Biochemist: The target is a putative bacterial pterin-4-alpha-carbinolamine dehydratase: MDQDLQHAHCVPCEGGVAPLDAERVGLLLRSLSQWQVAGQAIRREFRFKNFYETMAFVNAVAWISHREDHHPDLELGYNRCVVHYSTHAIGGLSENDFICAARVDALLT

The starting binder is a nanobody: QLQLVESGGGLVQAGGSMRLSCAASRNIKFVFMGWHRQAPGKQRELVAKILLKLTDYADSVKGRFTISRDNTKNTVYLQMNSLKVEDTAVYYCAADFFGELRTYWGQGTQVTVSS

Folding the sequences together gives this model.
């Protein structure tokens, strides 16, 4: 399975397409070891030194979202950000969720 | 509070290469950094920008210019390849610190590309 998710680009995901099944999700998560399935989404908690570093990270995530036209839900605190990806149009996970998760992981390497 | 000092400009022949540097007096790891330029008689325009590992470029320079950062030296670079006469401008380093209500600018460095 191709593990080069961080270099792939999101494609429009129209309704009527089924969400990825558990086998496919498991395969994609092999390269995203700090991400967890949570309901219809995948999530990861990121921690920082202070609010300014947290917000710099959030702005980088926004930049990825704009570039890929695929957006997460975010939970923010003083020194933490939980990033949630799902594909609302299909009521579950698409490859876009994993592509964007990989791009977010790459911000901090 | 913050000082930005550009260096590396000068005269270069078309087709040549040049590397600009911008040294910052504060840590820039989580800072939104960019390069802008102003050609004679034109408005200042964004050339390249960087935040963490993300970069973006103006269409006119994409594929020819590369922005990069060395956080240990608090320095941002602009590598300019395949230079054209149209790239002649004063190049400015810019920094935005999240939580501050202003952009910090360097003094500018002249780049002149001769045919």
């Amino acid at each position: 399975m191709d593990q080069d998710l961080q270099h792939a680009h999101c494609v429009p995901c129209e309704g009527g397409v089924a969400p990825l099944d558990a086998e496919r999700v498991g395969l994609l998560l092999r390269s995203l070891s700090q991400w967890q399935v949570a309901g219809q989404a995948i999530r990861r908690e990121f921690r920082f030194k202070n609010f300014y570093e947290t917000m710099a990270f959030v702005n980088a995530v926004a930049w990825i979202s704009h570039r890929e036209d695929h957006h997460p839900d975010l939970e923010l605190g003083y020194n933490r950000c939980v990033v949630h990806y799902s594909t609302h149009a299909i009521g579950g996970l698409s490859e876009n969720d994993f592509i964007c998760a990989a791009r977010v992981d790459a911000l901090l390497t | 509070q913050l000082q930005l000092v550009e260096s590396g400009g000068g005269l270069v022949q078309a087709g040549g290469s040049m590397r600009l540097s911008c040294a910052a007096s504060r840590n820039i790891k989580f800072v939104f950094m960019g390069w802008h330029r102003q050609a004679p008689g034109k408005q200042r325009e964004l050339v390249a920008k960087i935040l963490l590992k993300l970069t973006d470029y103006a269409d006119s320079v994409k594929g020819r210019f590369t922005i990069s950062r060395d956080n240990t030296k608090n320095t941002v670079y602009l590598q300019m390849n395949s230079l054209k006469v149209e790239d002649t401008a004063v190049y400015y380093c810019a920094a935005d610190f999240f939580g501050e209500l202003r952009t910090y600018w360097g003094q500018g460095t002249q780049v002149t590309v001769s045919s």

How does it sit on the target?

Structural biologist: All structures and binding outcomes here are computed predictions, not measurements. Numbering is sequential along each chain, with no antibody scheme.

The nanobody covers a mostly helical surface. In its CDR2, Leu51, Leu52 and Leu54 lie across a hydrophobic patch formed by target Phe57, Ala60, Trp63, Ile64 and Leu107. Binder Phe32, Lys49 and Asp56 also meet that tryptophan, while Phe30 in CDR1 and Phe98 in CDR3 rest near target Ala56.

Biochemist: How does Phe30→Met + Leu51→Glu fare against that baseline?

Structural biologist: It is predicted to fare far worse. Phe30 normally touches target Phe48, Glu53 and Ala56, and Leu51 touches target Asn59, Ala60 and Trp63. The mutant cannot be placed reliably. Burying a charge in leucine's place is plausibly costly, though either substitution could be responsible.

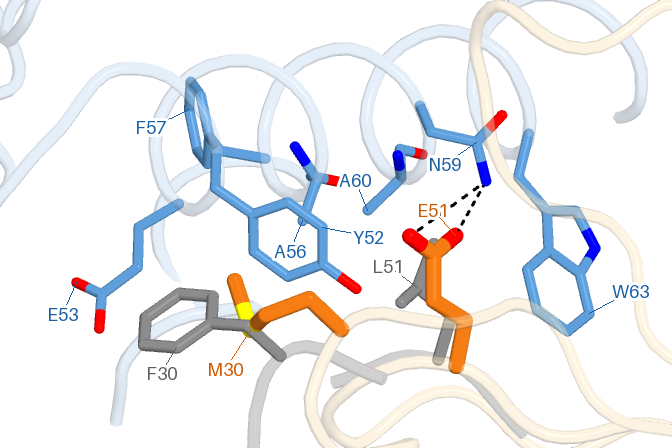
Leu51→Glu + Phe30→Met, old side chains gray and new orange, with target residues including Ala56 and Trp63 in blue. Each close-up shows one of several predicted models, with close polar atoms joined by dashes; the description keeps to bonds found in a majority of the models.

Biochemist: What is the net effect of Lys53→Trp + Phe98→Asn?

Structural biologist: A large predicted loss in binding. Trp53 still touches target Leu107 but lacks lysine's hydrogen bond to the backbone of target Thr109. Asn98 trades packing against target Ala56 and Asn59 for a hydrogen bond to the latter.

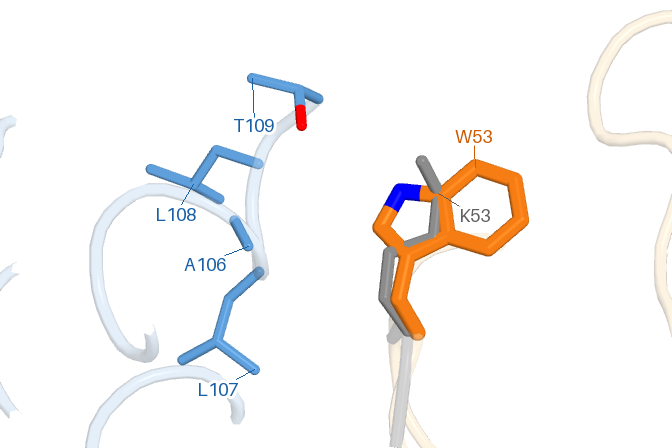
Lys53→Trp beside target Leu107 and Thr109.

Biochemist: Tell me whether Phe30→Met + Lys53→Leu affects binding.

Structural biologist: It seems to: predicted binding weakens sharply. No dependable pose emerges, so I can only infer a cost from removing the ring beside target Phe48, the amine available to target Thr109, or both.

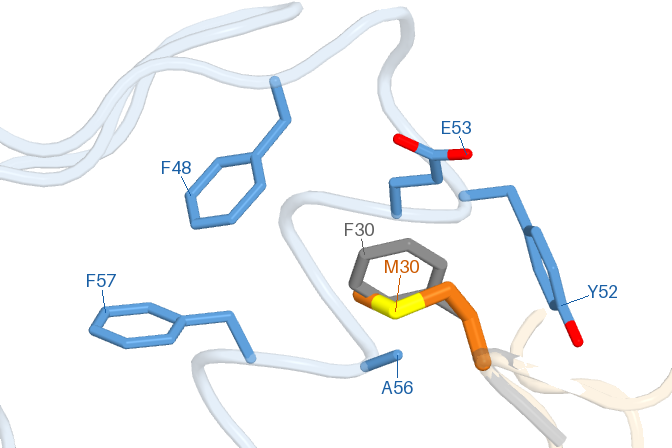
Phe30→Met near target Phe48, Glu53 and Ala56.

Biochemist: Imagine the baseline with Thr55→Trp + Phe98→Ser. How would affinity compare?

Structural biologist: Predicted affinity is higher, and this becomes the baseline. The small Ser98 gives up the ring's packing, hydrogen-bonds to target Asn59 and touches target Met55. Trp55 keeps threonine's backbone hydrogen bond to target Arg67 and adds no evident contact. Neither substitution can take the credit alone.

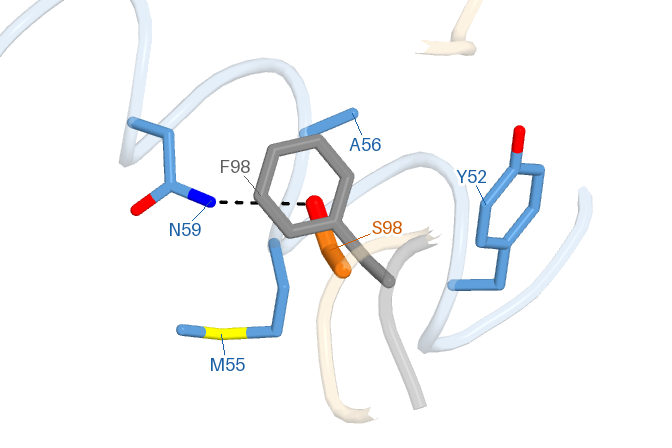
Phe98→Ser beside target Met55 and Asn59.

Biochemist: What's the verdict on Leu54→Val + Asp56→Glu?

Structural biologist: Unfavorable, with weaker binding expected. The shorter Val54 no longer reaches target Ala60, and binder Ser98 loses its contacts. Glu56 hydrogen-bonds to target Trp63, and binder Leu51 and Leu52 gain packing, but apparently too little to compensate.

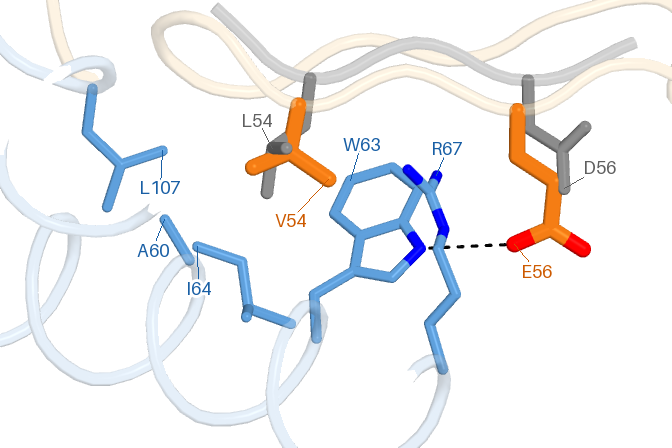
Leu54→Val + Asp56→Glu near target Ala60 and Trp63.

Biochemist: Predict the consequence of Phe32→Asp + Ser98→Phe for target engagement.

Structural biologist: Probably much weaker engagement. Asp32 loses the contact with target Trp63, as a short carboxylate is a poor stand-in for a ring. Phe98 touches target Met55 but cannot make serine's hydrogen bond to Asn59.

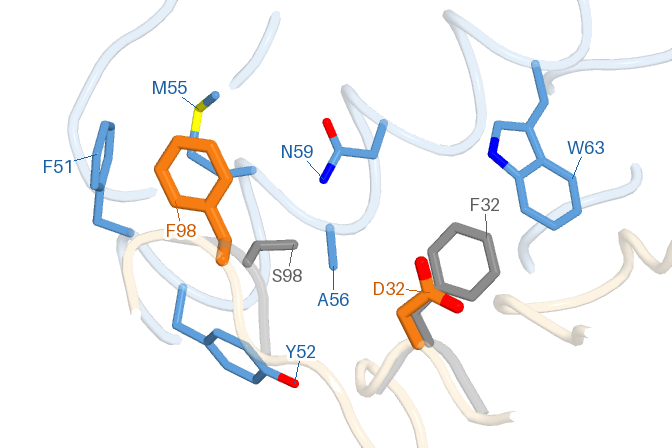
Ser98→Phe + Phe32→Asp with target Met55, Asn59 and Trp63.

Biochemist: How does the Phe32→Val + Phe97→Thr mutant fare?

Structural biologist: Worse, by prediction. Val32 is hydrophobic but seems too short to reach target Trp63. Thr97 only grazes target Tyr52, where Phe97 has no lasting contact, and binder Ser98 loses its packing and hydrogen bond.

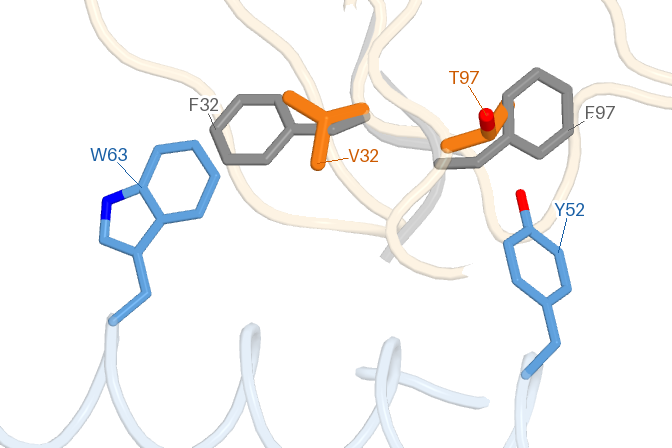
Phe32→Val + Phe97→Thr with target Tyr52 and Trp63.

Biochemist: What is the net result of Leu52→Gln + Asp56→Gly?

Structural biologist: A large loss in computed binding. In the baseline, Leu52 rests on target Leu107 and Asp56 brushes target Trp63 and Arg67. The mutant has no trustworthy placement. A polar amide may suit that greasy patch poorly, and glycine may loosen the loop.

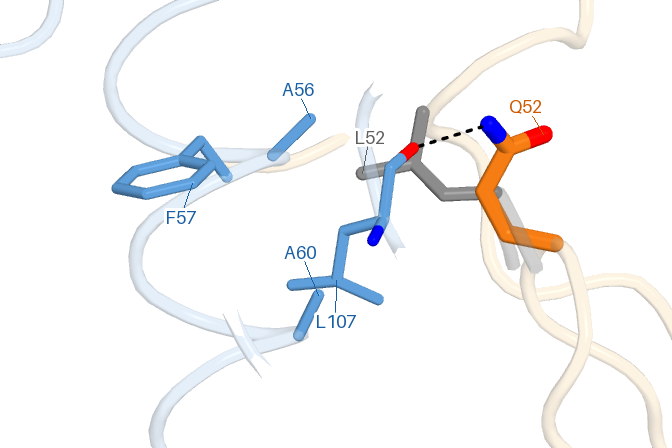
Leu52→Gln near target Phe57 and Leu107.

Biochemist: Does Phe32→Met + Lys49→Arg affect binding?

Structural biologist: It doesn't appear to in the predictions, so the baseline stays. Both new side chains lie against target Trp63 like their predecessors, and binder Asp56 settles against it too. Position 32 may need reach more than aromaticity.

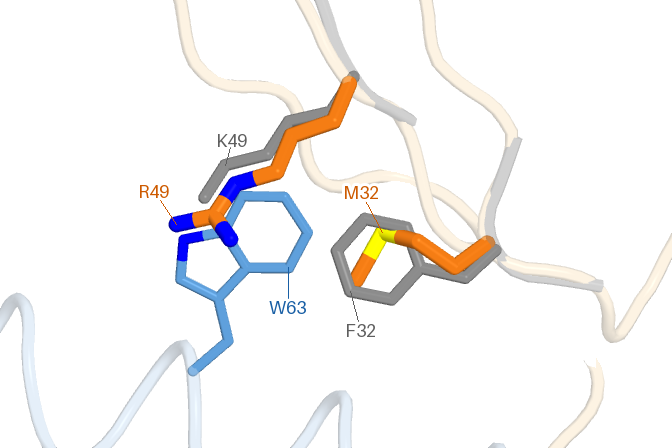
Phe32→Met + Lys49→Arg around target Trp63.

Biochemist: Suppose the baseline carries Phe32→Tyr + Leu54→Ile. How does affinity compare?

Structural biologist: Modelled affinity is roughly unchanged, and the mutant is not kept. Tyr32 preserves the ring contact with target Trp63. Ile54 retains leucine's partners and adds target Arg67, while neighboring binder residues gain packing. Those extra contacts bring no clear benefit.

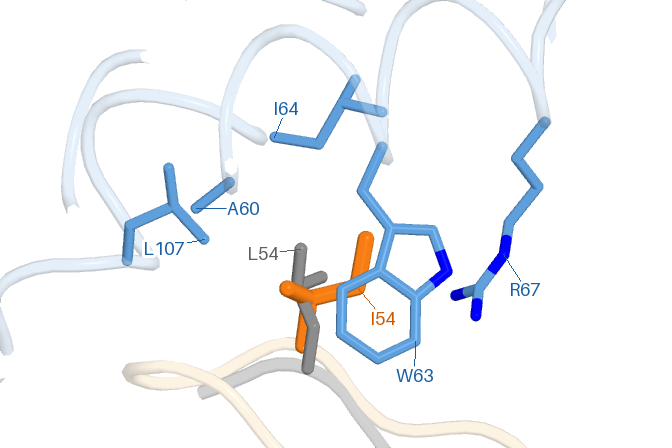
Leu54→Ile among target Ala60, Trp63 and Arg67.

Biochemist: Your verdict on Phe30→Arg + Leu52→Tyr?

Structural biologist: Very unfavorable: much weaker predicted binding. Arg30 forms a salt bridge with target Glu53 but abandons target Phe48 and Ala56. The larger Tyr52 touches more of the helix, while binder Lys53 loses its packing on target Leu107. The charge pair may not repay the lost hydrophobic contact.

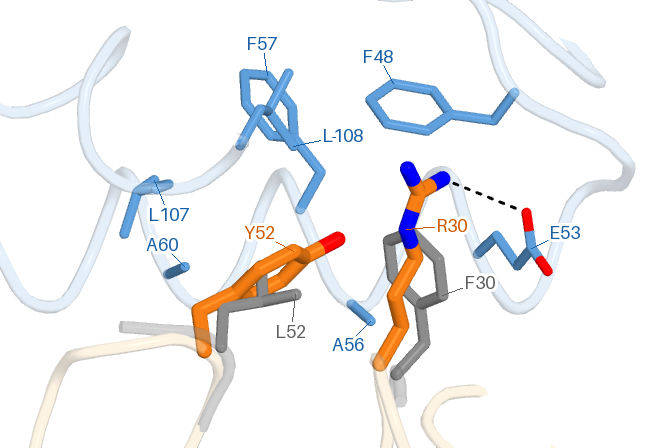
Leu52→Tyr + Phe30→Arg near target Phe48, Glu53 and Phe57.

Biochemist: What would Leu54→Ile + Phe97→Val do to engagement?

Structural biologist: It is predicted to strengthen it, and both substitutions join the baseline. Ile54 again adds target Arg67, and Val97 nestles against target Tyr52, which Phe97 does not. Binder Leu52 gains target Phe57, though Ser98 slips from target Met55. Since Ile54 gives no gain alongside Tyr32, Val97 may matter, but it is not isolated.

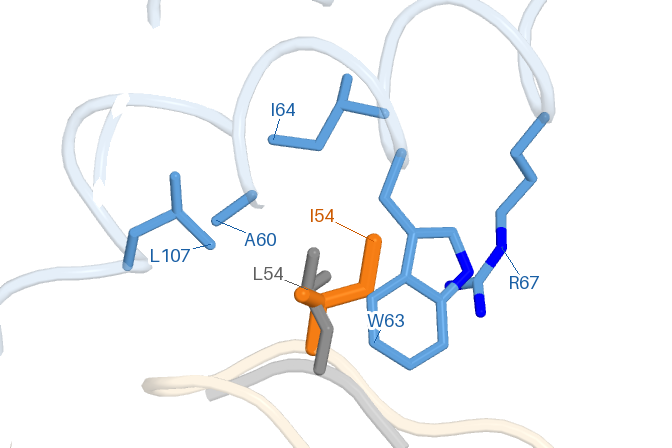
Leu54→Ile with target Ile64, Arg67 and Leu107.

Biochemist: How does Ile54→Val + Ser98→Glu fare against this baseline?

Structural biologist: It is expected to fare worse. Val54 drops target Ala60 and Arg67. Glu98 turns serine's faint contacts into packing on target Tyr52, Met55 and Ala56 and a hydrogen bond to Asn59, which perhaps cannot offset an underfilled site at binder position 54.

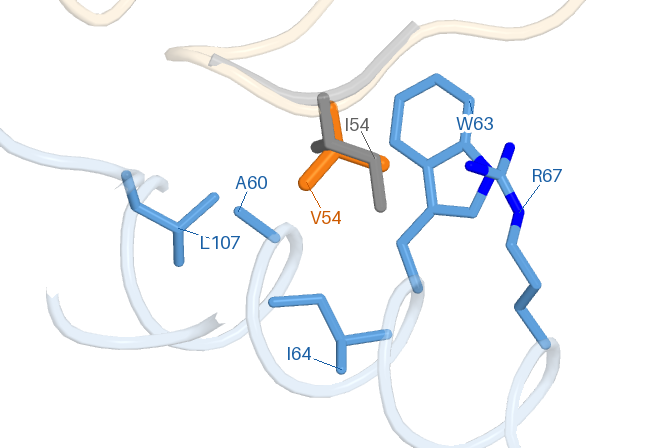
Ile54→Val near target Ala60, Trp63 and Arg67.

Biochemist: And the net effect of Ile54→Val + Trp55→Thr?

Structural biologist: A large predicted loss. Val54 keeps only target Trp63 and Leu107, and binder Leu52 leaves target Leu108. Thr55 retains the backbone bond to target Arg67. The drop exceeds that of the previous Val54 mutant, hinting that tryptophan contributes something beyond that bond.

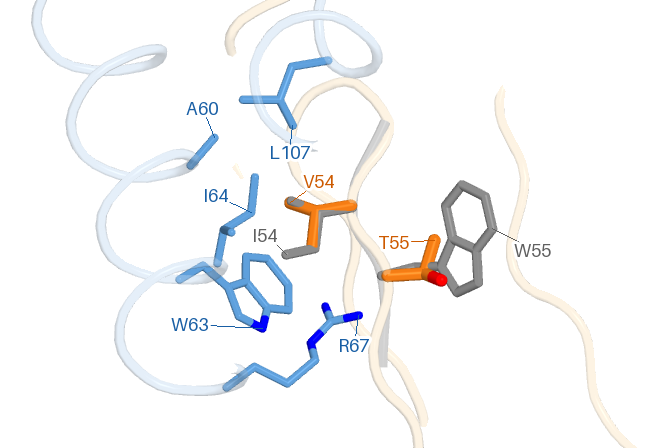
Ile54→Val + Trp55→Thr near target Ile64 and Arg67.

Biochemist: Tell me whether Ile50→Leu + Ile54→Trp changes binding.

Structural biologist: It seems to: computed binding falls steeply. Baseline Ile50 only skims target Trp63, whereas Ile54 sits amid the hydrophobic patch. An indole may be too bulky there, but without a reliable pose that remains a guess.

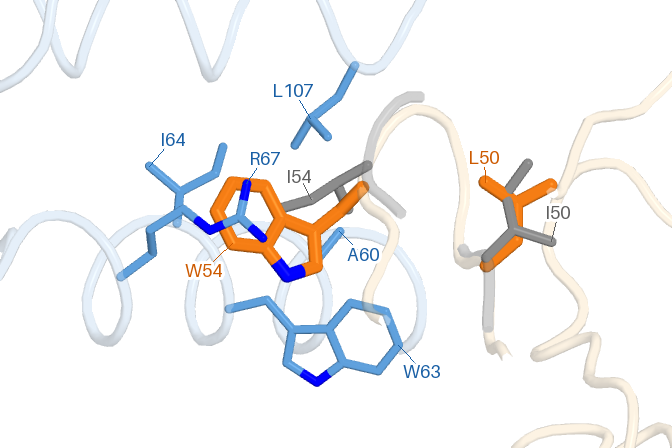
Ile54→Trp + Ile50→Leu near target Trp63 and Ile64.

Biochemist: Picture a version with Ile54→Leu + Ser98→Leu. How does its affinity compare?

Structural biologist: Predicted affinity is lower. Leu54 keeps the hydrophobic partners but loses target Arg67, suggesting that branching matters as well as size. Leu98 leans on target Met55 in place of serine's light contacts.

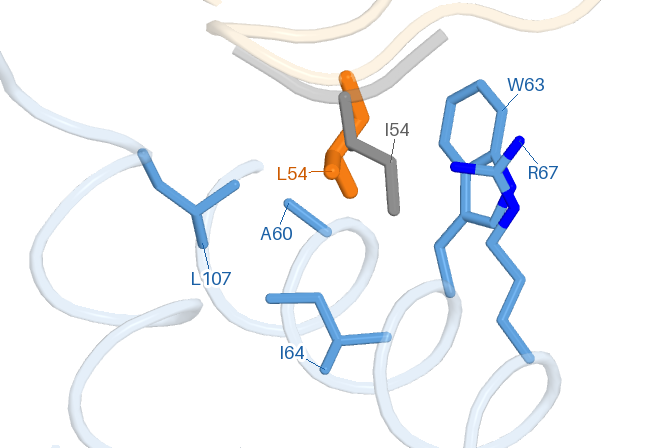
Ile54→Leu beside target Trp63 and Arg67.

Biochemist: What's the verdict on Ile54→Leu + Ser98→Gly?

Structural biologist: Unfavorable, with weaker modelled binding. Leu54 again misses target Arg67, Gly98 scarcely reaches target Tyr52, and binder Leu52 loses target Phe57 and Leu108. The shared Leu54 is a suspect, although both mutants also remove serine.

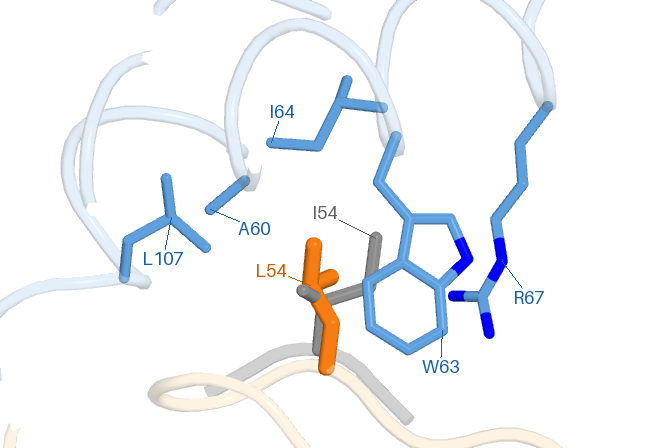
Ile54→Leu among target Ala60, Arg67 and Leu107.

Biochemist: Predict what Lys53→Leu + Trp55→Met does to engagement.

Structural biologist: Probably weakens it greatly. Met55 preserves the backbone bond to target Arg67. Leu53 touches target Leu107 and Thr109 but loses the hydrogen bond to the latter's backbone. Every Lys53 replacement fares far worse, suggesting that bond matters, though each comes with another substitution.

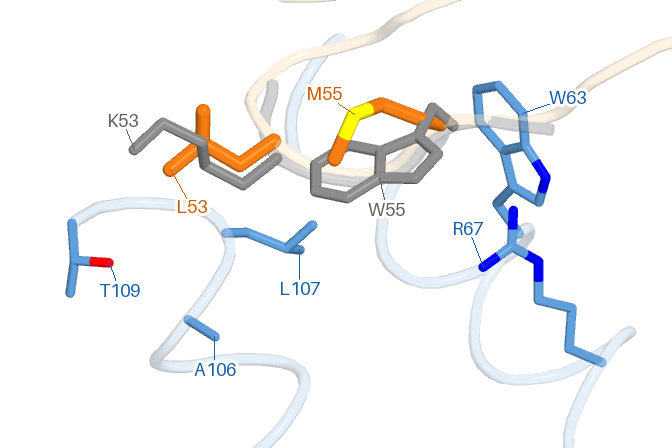
Lys53→Leu + Trp55→Met near target Arg67, Leu107 and Thr109.

Biochemist: Which design comes out best overall?

Structural biologist: The one carrying Leu54→Ile + Thr55→Trp + Phe97→Val + Phe98→Ser. It is predicted to bind far better than the start, with a confidently modelled interface. Its sequence is: QLQLVESGGGLVQAGGSMRLSCAASRNIKFVFMGWHRQAPGKQRELVAKILLKIWDYADSVKGRFTISRDNTKNTVYLQMNSLKVEDTAVYYCAADVSGELRTYWGQGTQVTVSS

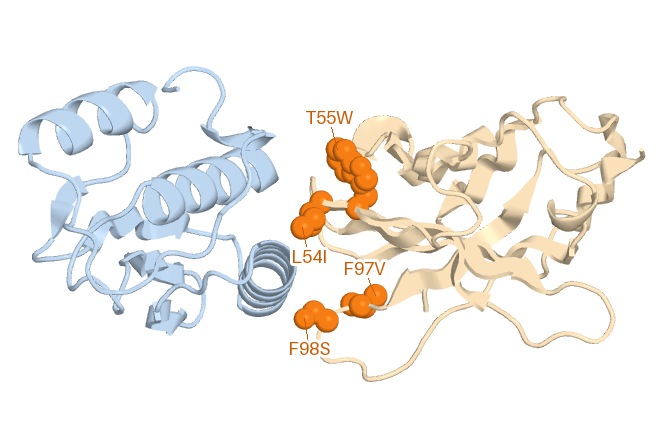
The final complex, target pale blue and binder pale orange, with side chains that differ from the start as orange spheres.

Biochemist: So what does this target want from a binder?

Structural biologist: The predictions favor a closely fitted hydrophobic CDR2. Binder Leu51, Leu52 and Ile54 cover the patch around target Ala60, Trp63 and Leu107, flanked by hydrogen bonds from Lys53 to target Thr109 and from the Trp55 backbone to target Arg67.

Elsewhere they favor Phe30 against target Phe48 and Ala56, and a side chain at binder position 32 long enough to reach target Trp63, such as phenylalanine, tyrosine or methionine. Lysine or arginine serves at position 49. In CDR3 they favor the compact Val97, against target Tyr52, with Ser98 beside it.

They disfavor charges at binder positions 30, 32 and 51, glutamine or tyrosine at 52, replacing Lys53, and valine or tryptophan at 54. Because the substitutions come in pairs, these single-position preferences remain inferences.